Student: The target is the TfoX N-terminal domain-containing protein from Microbacterium.

Target sequence: MAESGLEEKRMFGTRAFLLNGRILVGTRKAGVLLVRVSEERGTELLTEPGVSVAVMGKKSMGASWLDIDPAVIEADEELMFWVDAARESAAD

Starting minibinder sequence: SEDEVIEELEREINEIIDLVESESDPKEILRLIEDLWDKVERLAKKSKNPSKKKKFEKLLDKLALIYLAVEAKADKEDKKKKKKKQ

In silico complex, binder last:
């Protein structure tokens, strides 16, 4: 990856991409994509199908942490949308 | 002080990492992370110092990363048990 400060971590079959130590996106079980955004952006995106507030068990992680159903990520274009959303929110 | 609290939280996170490295029960580790997440999240929201608030938020990122890894390990172990029973 050409962007400075970007790194990939792989642990126990999970993958996460971080920018300057902040999580952008990560993989969860069942193909779910975890996306870190601002609370404001997360609230906007929650109206989209397949998007929910990420949980730890039954505990909400808050609207800045989104779980994306893999059924709505059909191609690289949709994946890049989520990566870009995370990058834009990390810039604040 | 918030610096002392942050140092204590860092030690608690390191203890969780030690449990992961010692192959403790992943489901117990997940529960410990959930409890610590609550504590750090409250401290991040309560903090009036932007610099310390960012430090608390970095601890949340670290906890989230560990959680993803341990969650994946727990899922693999559950699937292995189901396959062996078949």
């Amino acid at each position: 990856m050409a962007e400075s400060g970007l790194e990939e971590k792989r642990m126990f079959g999970t993958r996460a991409f971080l920018l300057n130590g902040r999580i952008l996106v990560g993989t969860r079980k069942a193909g779910v994509l975890l996306v870190r955004v601002s609370e404001e952006r997360g609230t906007e995106l929650l109206t989209e199908p397949g998007v929910s507030v990420a949980v730890m068990g039954k505990k909400s992680m808050g609207a800045s942490w989104l779980d994306i159903d893999p059924a709505v990520i059909e191609a690289d274009e949709e994946l890049m949308f989520w990566v870009d959303a995370a990058r834009e929110s990390a810039a604040d | 002080s918030e610096d002392e609290v942050i140092e204590e939280l860092e030690r608690e996170i390191n203890e969780i990492i030690d449990l992961v490295e010692s192959e403790s029960d992943p489901k117990e580790i997940l529960r410990l992370i959930e409890d610590l997440w609550d504590k750090v999240e409250r401290l991040a929201k309560k903090s009036k110092n932007p610099s310390k608030k960012k430090k608390f938020e970095k601890l949340l990122d670290k906890l989230a990363l560990i959680y993803l890894a341990v969650e994946a390990k727990a899922d693999k172990e559950d699937k292995k048990k189901k396959k062996k029973k078949q």

Tutor: All structures and effects on binding here are computed predictions, plausible guesses rather than measurements.

Student: The binder's Ala44, in helix 2, has no steady contact with the target. Does Ala44Leu tend to improve or spoil binding?

Tutor: It seems to do neither in the predictions. Leucine makes no lasting contact either, so its extra bulk probably has nothing on the target to rest against. The starting sequence remains the working design.

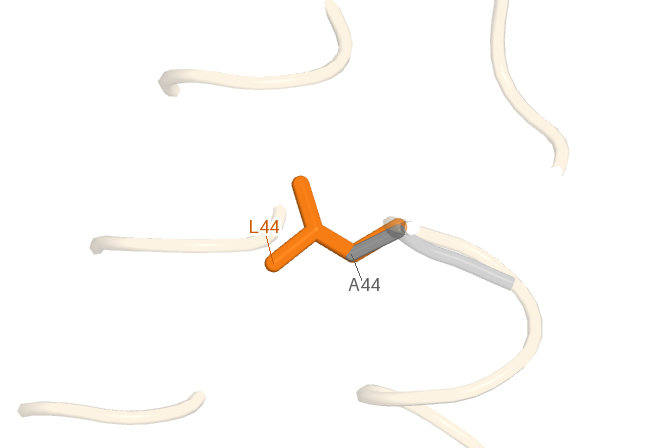
Ala44Leu, with the old side chain gray and the new one orange; target residues, blue elsewhere, are too distant to be drawn. These views use one predicted model apiece and draw its polar contacts as dashes; a bond that most other predictions lack is treated as absent in the text.

Student: Tyr67, in binder helix 3, touches the target's Met56 and hydrogen-bonds to its Gly57 backbone. Would Tyr67Phe be expected to raise or lower binding?

Tutor: Neither; predicted binding is about unchanged. Without the hydroxyl the hydrogen bond goes, but the ring lies against the target's Met56 and Arg28, and binder Glu41 gains a salt bridge to target Lys59. The hydroxyl appears dispensable, though the swap is not kept.

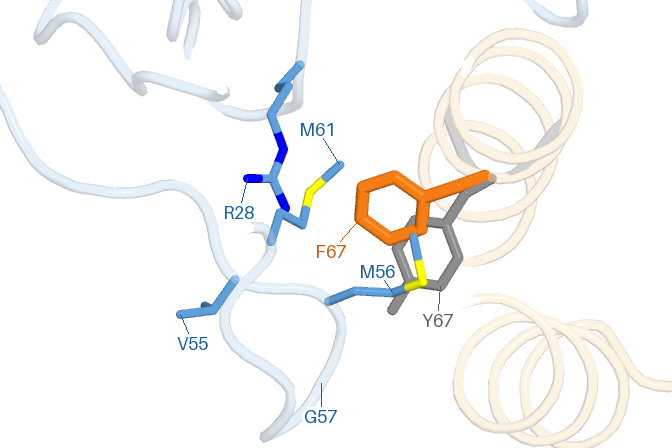
Tyr67Phe beside the target's Arg28, Met56 and Gly57.

Student: Asp61, in binder helix 3, forms salt bridges with the target's Arg22 and Arg36, hydrogen-bonds to its Ile23 backbone and touches its Trp65. Does binding rise after Asp61Pro?

Tutor: No, it is predicted to fall sharply. Proline sits against the target's Ile23, Arg36 and Trp65, but the salt bridges and hydrogen bond vanish. Leaving the arginines without that negative partner probably costs much, and proline may also distort the helix.

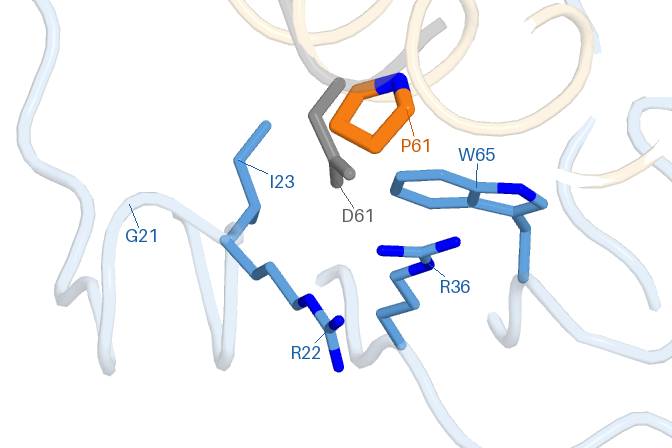
Asp61Pro among the target's Arg22, Ile23, Arg36 and Trp65.

Student: Farther along helix 3, Asp75 touches the target's Lys29. Is binding impaired by Asp75Gly together with Tyr67Phe, at the ring beside target Met56 and Gly57?

Tutor: No, modelled binding is preserved. Phe67 again meets the target's Arg28 and Met56, while Gly75 has no steady partner, suggesting that the aspartate's contact contributes little. The working design stays as it is.

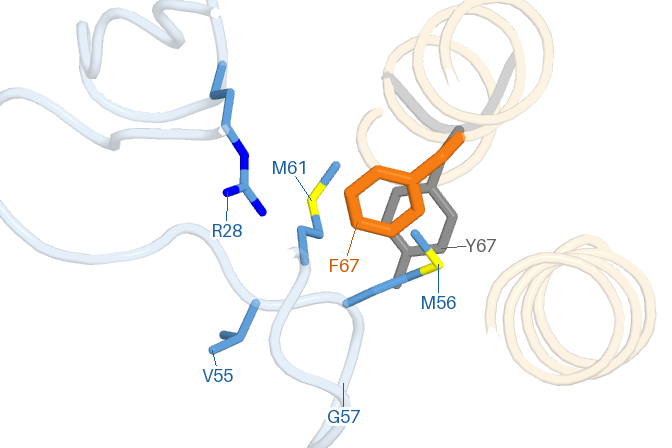
Tyr67Phe with the target's Arg28, Met56 and Gly57 nearby.

Student: In the same helix, Leu65 rests against the target's Lys9 and Met11, and Glu71 forms a salt bridge with its Arg28. Are Leu65Lys and Glu71Tyr together likely to strengthen binding?

Tutor: No, they are predicted to weaken it greatly. The binder cannot be placed reliably on the target, so there are no new contacts to interpret. Adding a positive charge near target Lys9 and removing a negative one near target Arg28 could both hurt, but this design cannot separate them.

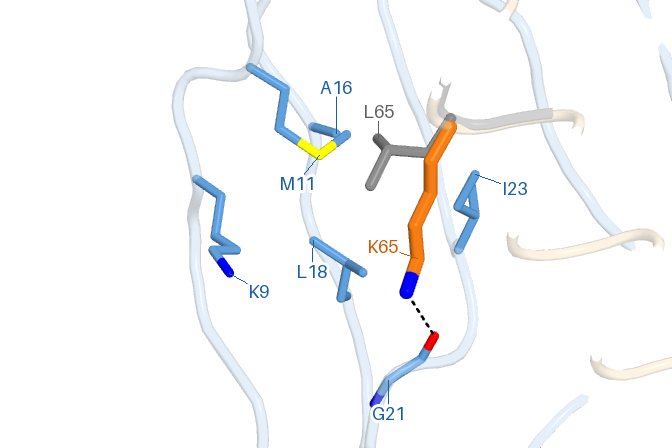
Leu65Lys with the target's Lys9, Met11, Leu18 and Ile23.

Student: Trp37, in binder helix 2, lies against the target's Met56, Lys59, Met61 and Trp65. Tell me whether Trp37Phe tends to improve or spoil binding.

Tutor: Neither, by the prediction, and it is not adopted. Phenylalanine keeps all those neighbours except Lys59, whose salt bridge shifts from binder Asp38 to binder Asp35. In this setting, the smaller ring seems to cover the hydrophobic patch adequately.

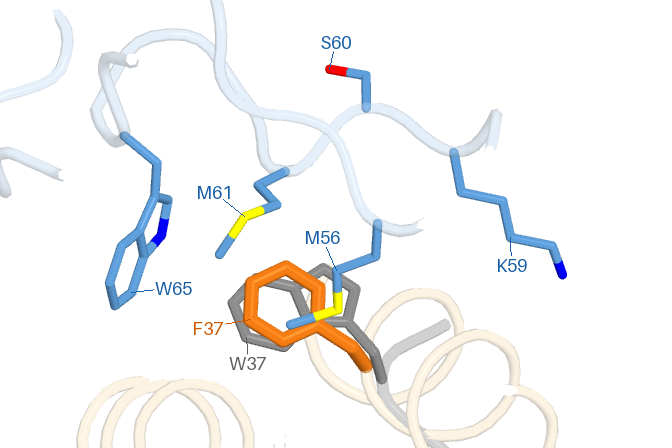
Trp37Phe against the target's Met56, Lys59, Met61 and Trp65.

Student: The binder's Glu34, in helix 2, touches target Met56, and its Ala64, in helix 3, touches target Trp65. Would Glu34His with Ala64Trp raise or lower binding?

Tutor: Neither; it is expected to stay level. His34 hydrogen-bonds to the target's Met56 backbone, and Trp64 spreads across the target's Arg28, Leu34, Ala54, Met56, Met61 and Trp65. The contacts do not explain why this broader fit brings no gain. Neither swap is kept.

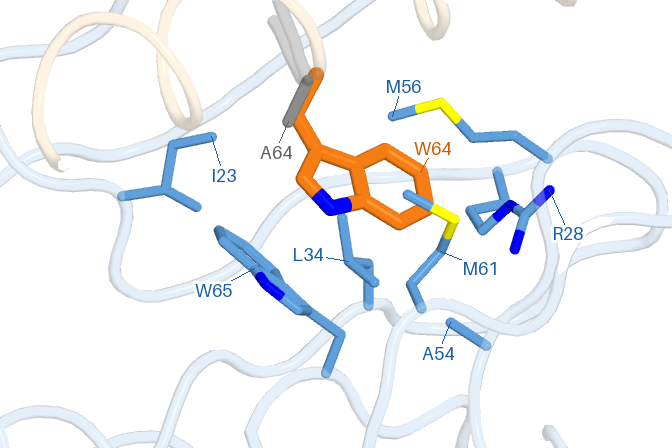
Ala64Trp among the target's Arg28, Leu34, Ala54, Met56, Met61 and Trp65.

Student: Return to binder Glu71, the salt-bridge partner of target Arg28. Determine whether binding rises after Glu71Trp alone.

Tutor: No, computed binding falls steeply. Tryptophan leans on the target's Lys29, and the salt bridge is gone. Both designs with an aromatic ring here fare badly, which suggests that this positively charged spot prefers an acidic partner.

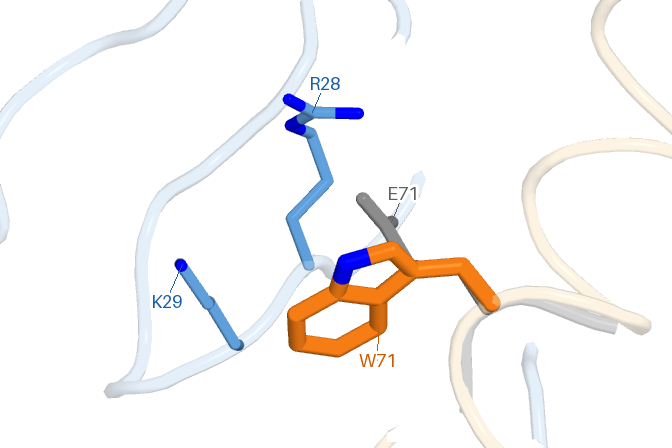
Glu71Trp beside the target's Arg28 and Lys29.

Student: Is binding impaired by Leu65Val, shortening the binder side chain that meets target Lys9 and Met11?

Tutor: No, it is predicted to hold. Valine only grazes those residues and the target's Ala16, Leu18 and Ile23, and binder Asp61 loses its hydrogen bond to the target backbone. A smaller hydrophobic residue seems tolerable here, but the working design keeps leucine.

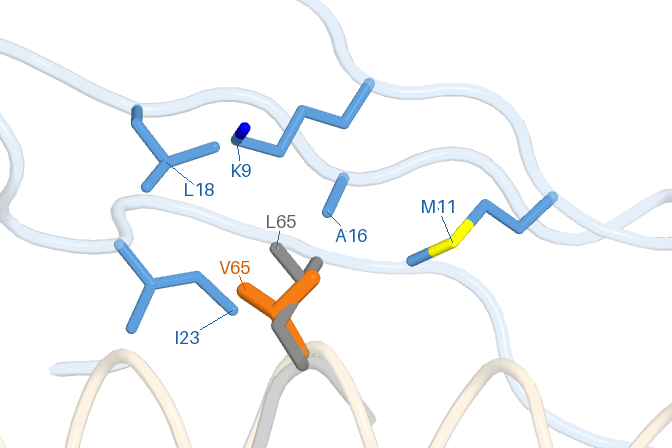
Leu65Val near the target's Lys9, Met11, Ala16, Leu18 and Ile23.

Student: In binder helix 3, Leu68 contacts the target's Arg28 and Leu34, and Ala69 its Met11 and Phe12. Is Leu68Gln with Ala69Ile likely to strengthen binding?

Tutor: No, the prediction is much weaker binding. Gln68 leaves its old neighbours and hydrogen-bonds to the target backbone at Arg15 and Thr27, while Ile69 keeps alanine's partners. Binder Asp61 also loses its hydrogen bond to target Ile23. Lost hydrophobic contact at 68 or crowding at 69 could be responsible.

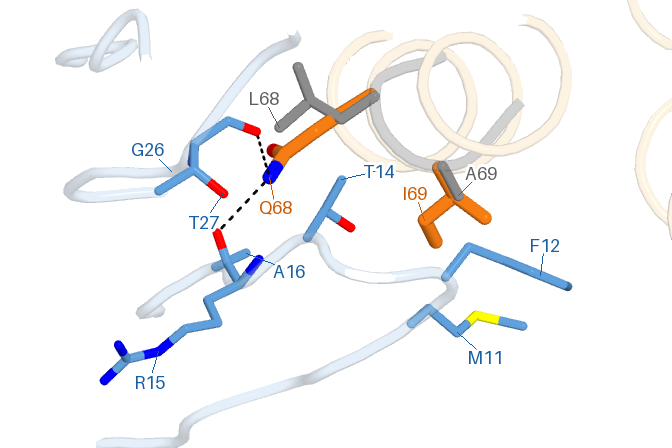
Leu68Gln and Ala69Ile with the target's Met11, Phe12, Arg15, Gly26 and Thr27.

Student: Glu41, in binder helix 2, only brushes the target's Lys59 and Met61. Does Glu41Lys tend to improve or spoil binding?

Tutor: It tends to improve predicted binding, and it enters the working design. Lys41 hydrogen-bonds to the target's Met61 backbone. Elsewhere, binder Glu57 and Lys58 engage target Arg22, and binder Glu34 reaches target Lys59. Lysine's length and ability to donate a hydrogen bond may explain the gain, along with those other contacts.

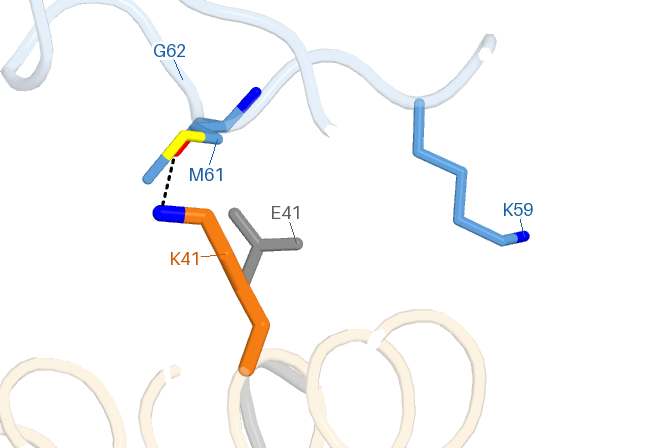
Glu41Lys beside the target's Lys59, Met61 and Gly62.

Student: Now binder Lys41 holds that backbone, and Ala69 touches target Met11 and Phe12. Relative to the working design, would Lys41Tyr with Ala69Gly raise or lower binding?

Tutor: Raise it, according to the prediction, so both swaps are carried forward. Tyr41 trades the hydrogen bond for contact with target Gly62, Gly69 just skims target Met11, Phe12 and Thr14, and binder Lys45 gains a salt bridge to target Glu39. A ring may sit well on the backbone that the target's glycine leaves exposed, or trimming position 69 may let the helices settle. Neither swap can be credited alone.

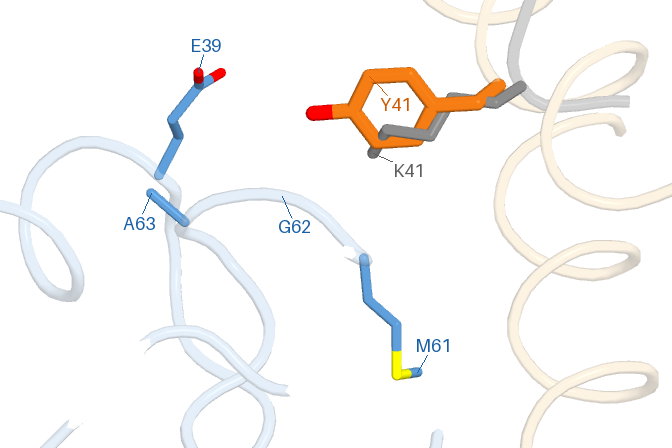
Lys41Tyr with the target's Glu39, Met61, Gly62 and Ala63.

Student: In this working design, Trp37 touches the target's Met56, Met61 and Trp65. Does binding rise after Trp37Phe?

Tutor: No, modelled binding falls. Phenylalanine keeps the same partners, but target Arg22 loses its contact with binder Lys58 and its salt bridge with binder Asp61. The smaller ring may shift how the binder sits. A swap that is neutral in one sequence need not be in another.

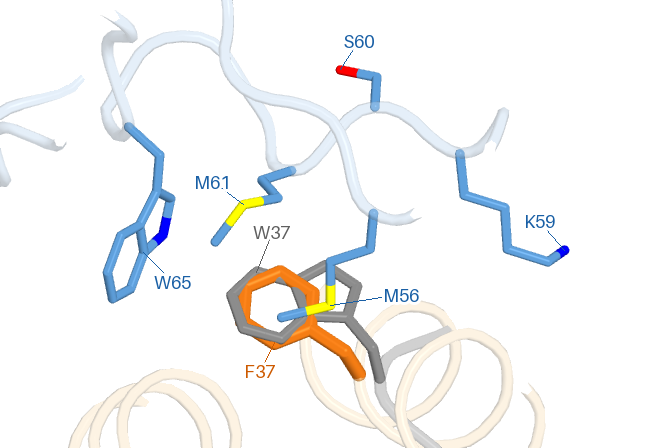
Trp37Phe beside the target's Met56, Met61 and Trp65.

Student: The binder's Glu34 lies along target Met56 and Lys59. Is binding impaired by Glu34Ala?

Tutor: Yes, it is predicted to be impaired. Alanine retains both neighbours, yet the same links from binder Lys58 and Asp61 to target Arg22 disappear. Since histidine is tolerated here in the earlier paired swap, side-chain size may matter more than charge.

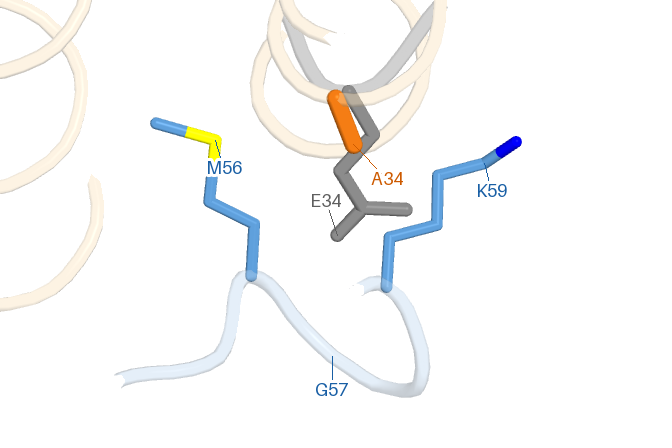
Glu34Ala near the target's Met56, Gly57 and Lys59.

Student: Binder Trp37 covers target Met56, Met61 and Trp65, while binder Leu65 now touches target Lys9. Is Trp37Phe with Leu65Val likely to strengthen binding?

Tutor: No, the pair is expected to weaken it. Phe37 stays on the patch and Val65 meets target Lys9, Leu18 and Ile23, but binder Asp38 loses its salt bridge to target Lys59. Trp37Phe alone already hurts this working design, and valine apparently cannot rescue it.

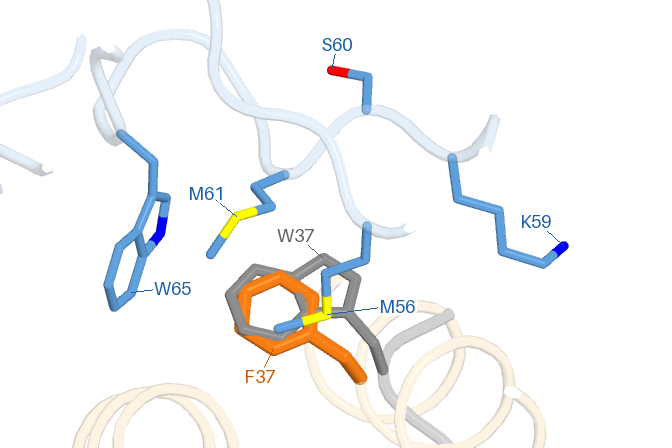
Trp37Phe with the target's Met56, Lys59, Met61 and Trp65.

Student: In binder helix 3, Lys58 touches target Arg22, while Asp61 pairs with target Arg22 and Arg36 and contacts target Ile23 and Trp65. Do Lys58Gln and Asp61Ser together tend to improve or spoil binding?

Tutor: They tend to spoil it in the predictions. Gln58 only brushes the target's Asn20 and Gly21. Ser61 hydrogen-bonds to the target's Arg36 and Ile23 backbone but cannot form salt bridges. Losing that charge is a plausible cause, consistent with the proline design, although Lys58Gln may contribute.

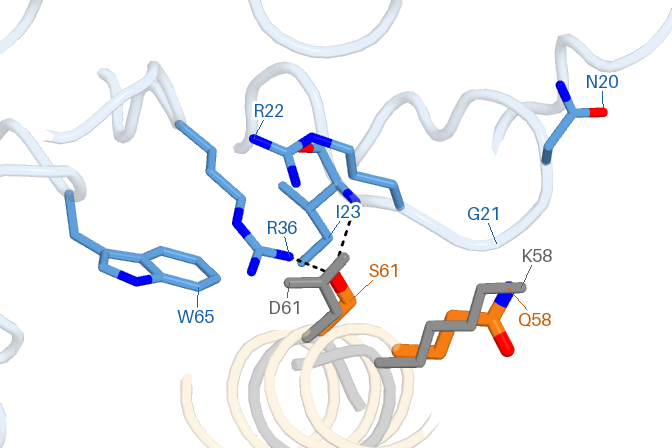
Asp61Ser and Lys58Gln among the target's Asn20, Gly21, Arg22, Ile23 and Arg36.

Student: Which design is best overall?

Tutor: The one carrying Glu41Tyr and Ala69Gly relative to the start, with far better predicted binding than the starting design: SEDEVIEELEREINEIIDLVESESDPKEILRLIEDLWDKVYRLAKKSKNPSKKKKFEKLLDKLALIYLGVEAKADKEDKKKKKKKQ

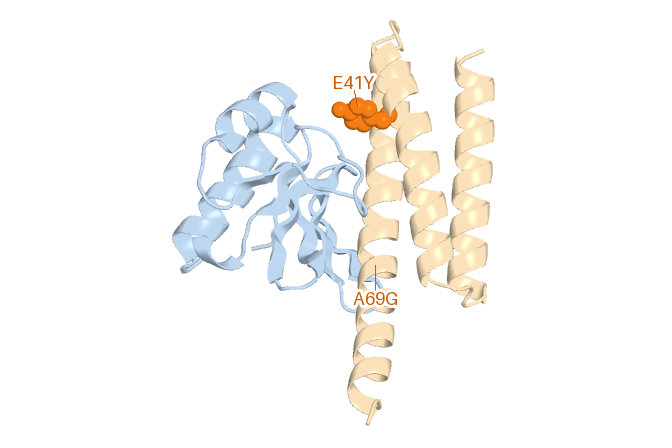
The final complex, with the target pale blue, the binder pale orange and the changes Glu41Tyr and Ala69Gly as orange spheres.

Student: What does this target want from a binder?

Tutor: The predictions favor acidic side chains facing its arginines: binder Asp61 for target Arg22 and Arg36, and binder Glu71 for target Arg28. They also favor hydrophobic cover, with binder Trp37 over target Met56, Met61 and Trp65, and binder Leu68 against target Arg28 and Leu34. At binder position 41, lysine beats glutamate, and tyrosine paired with glycine at 69 does better still. Binder position 65 seems to suit a hydrophobic residue, 67 accepts tyrosine or phenylalanine, and 34 prefers something larger than alanine.

They argue against proline at 61, an aromatic ring at 71 and, in the final design, a smaller ring at 37. Lysine at 65, glutamine at 68 with isoleucine at 69, and glutamine at 58 with serine at 61 also look risky, though each appears only in a paired swap.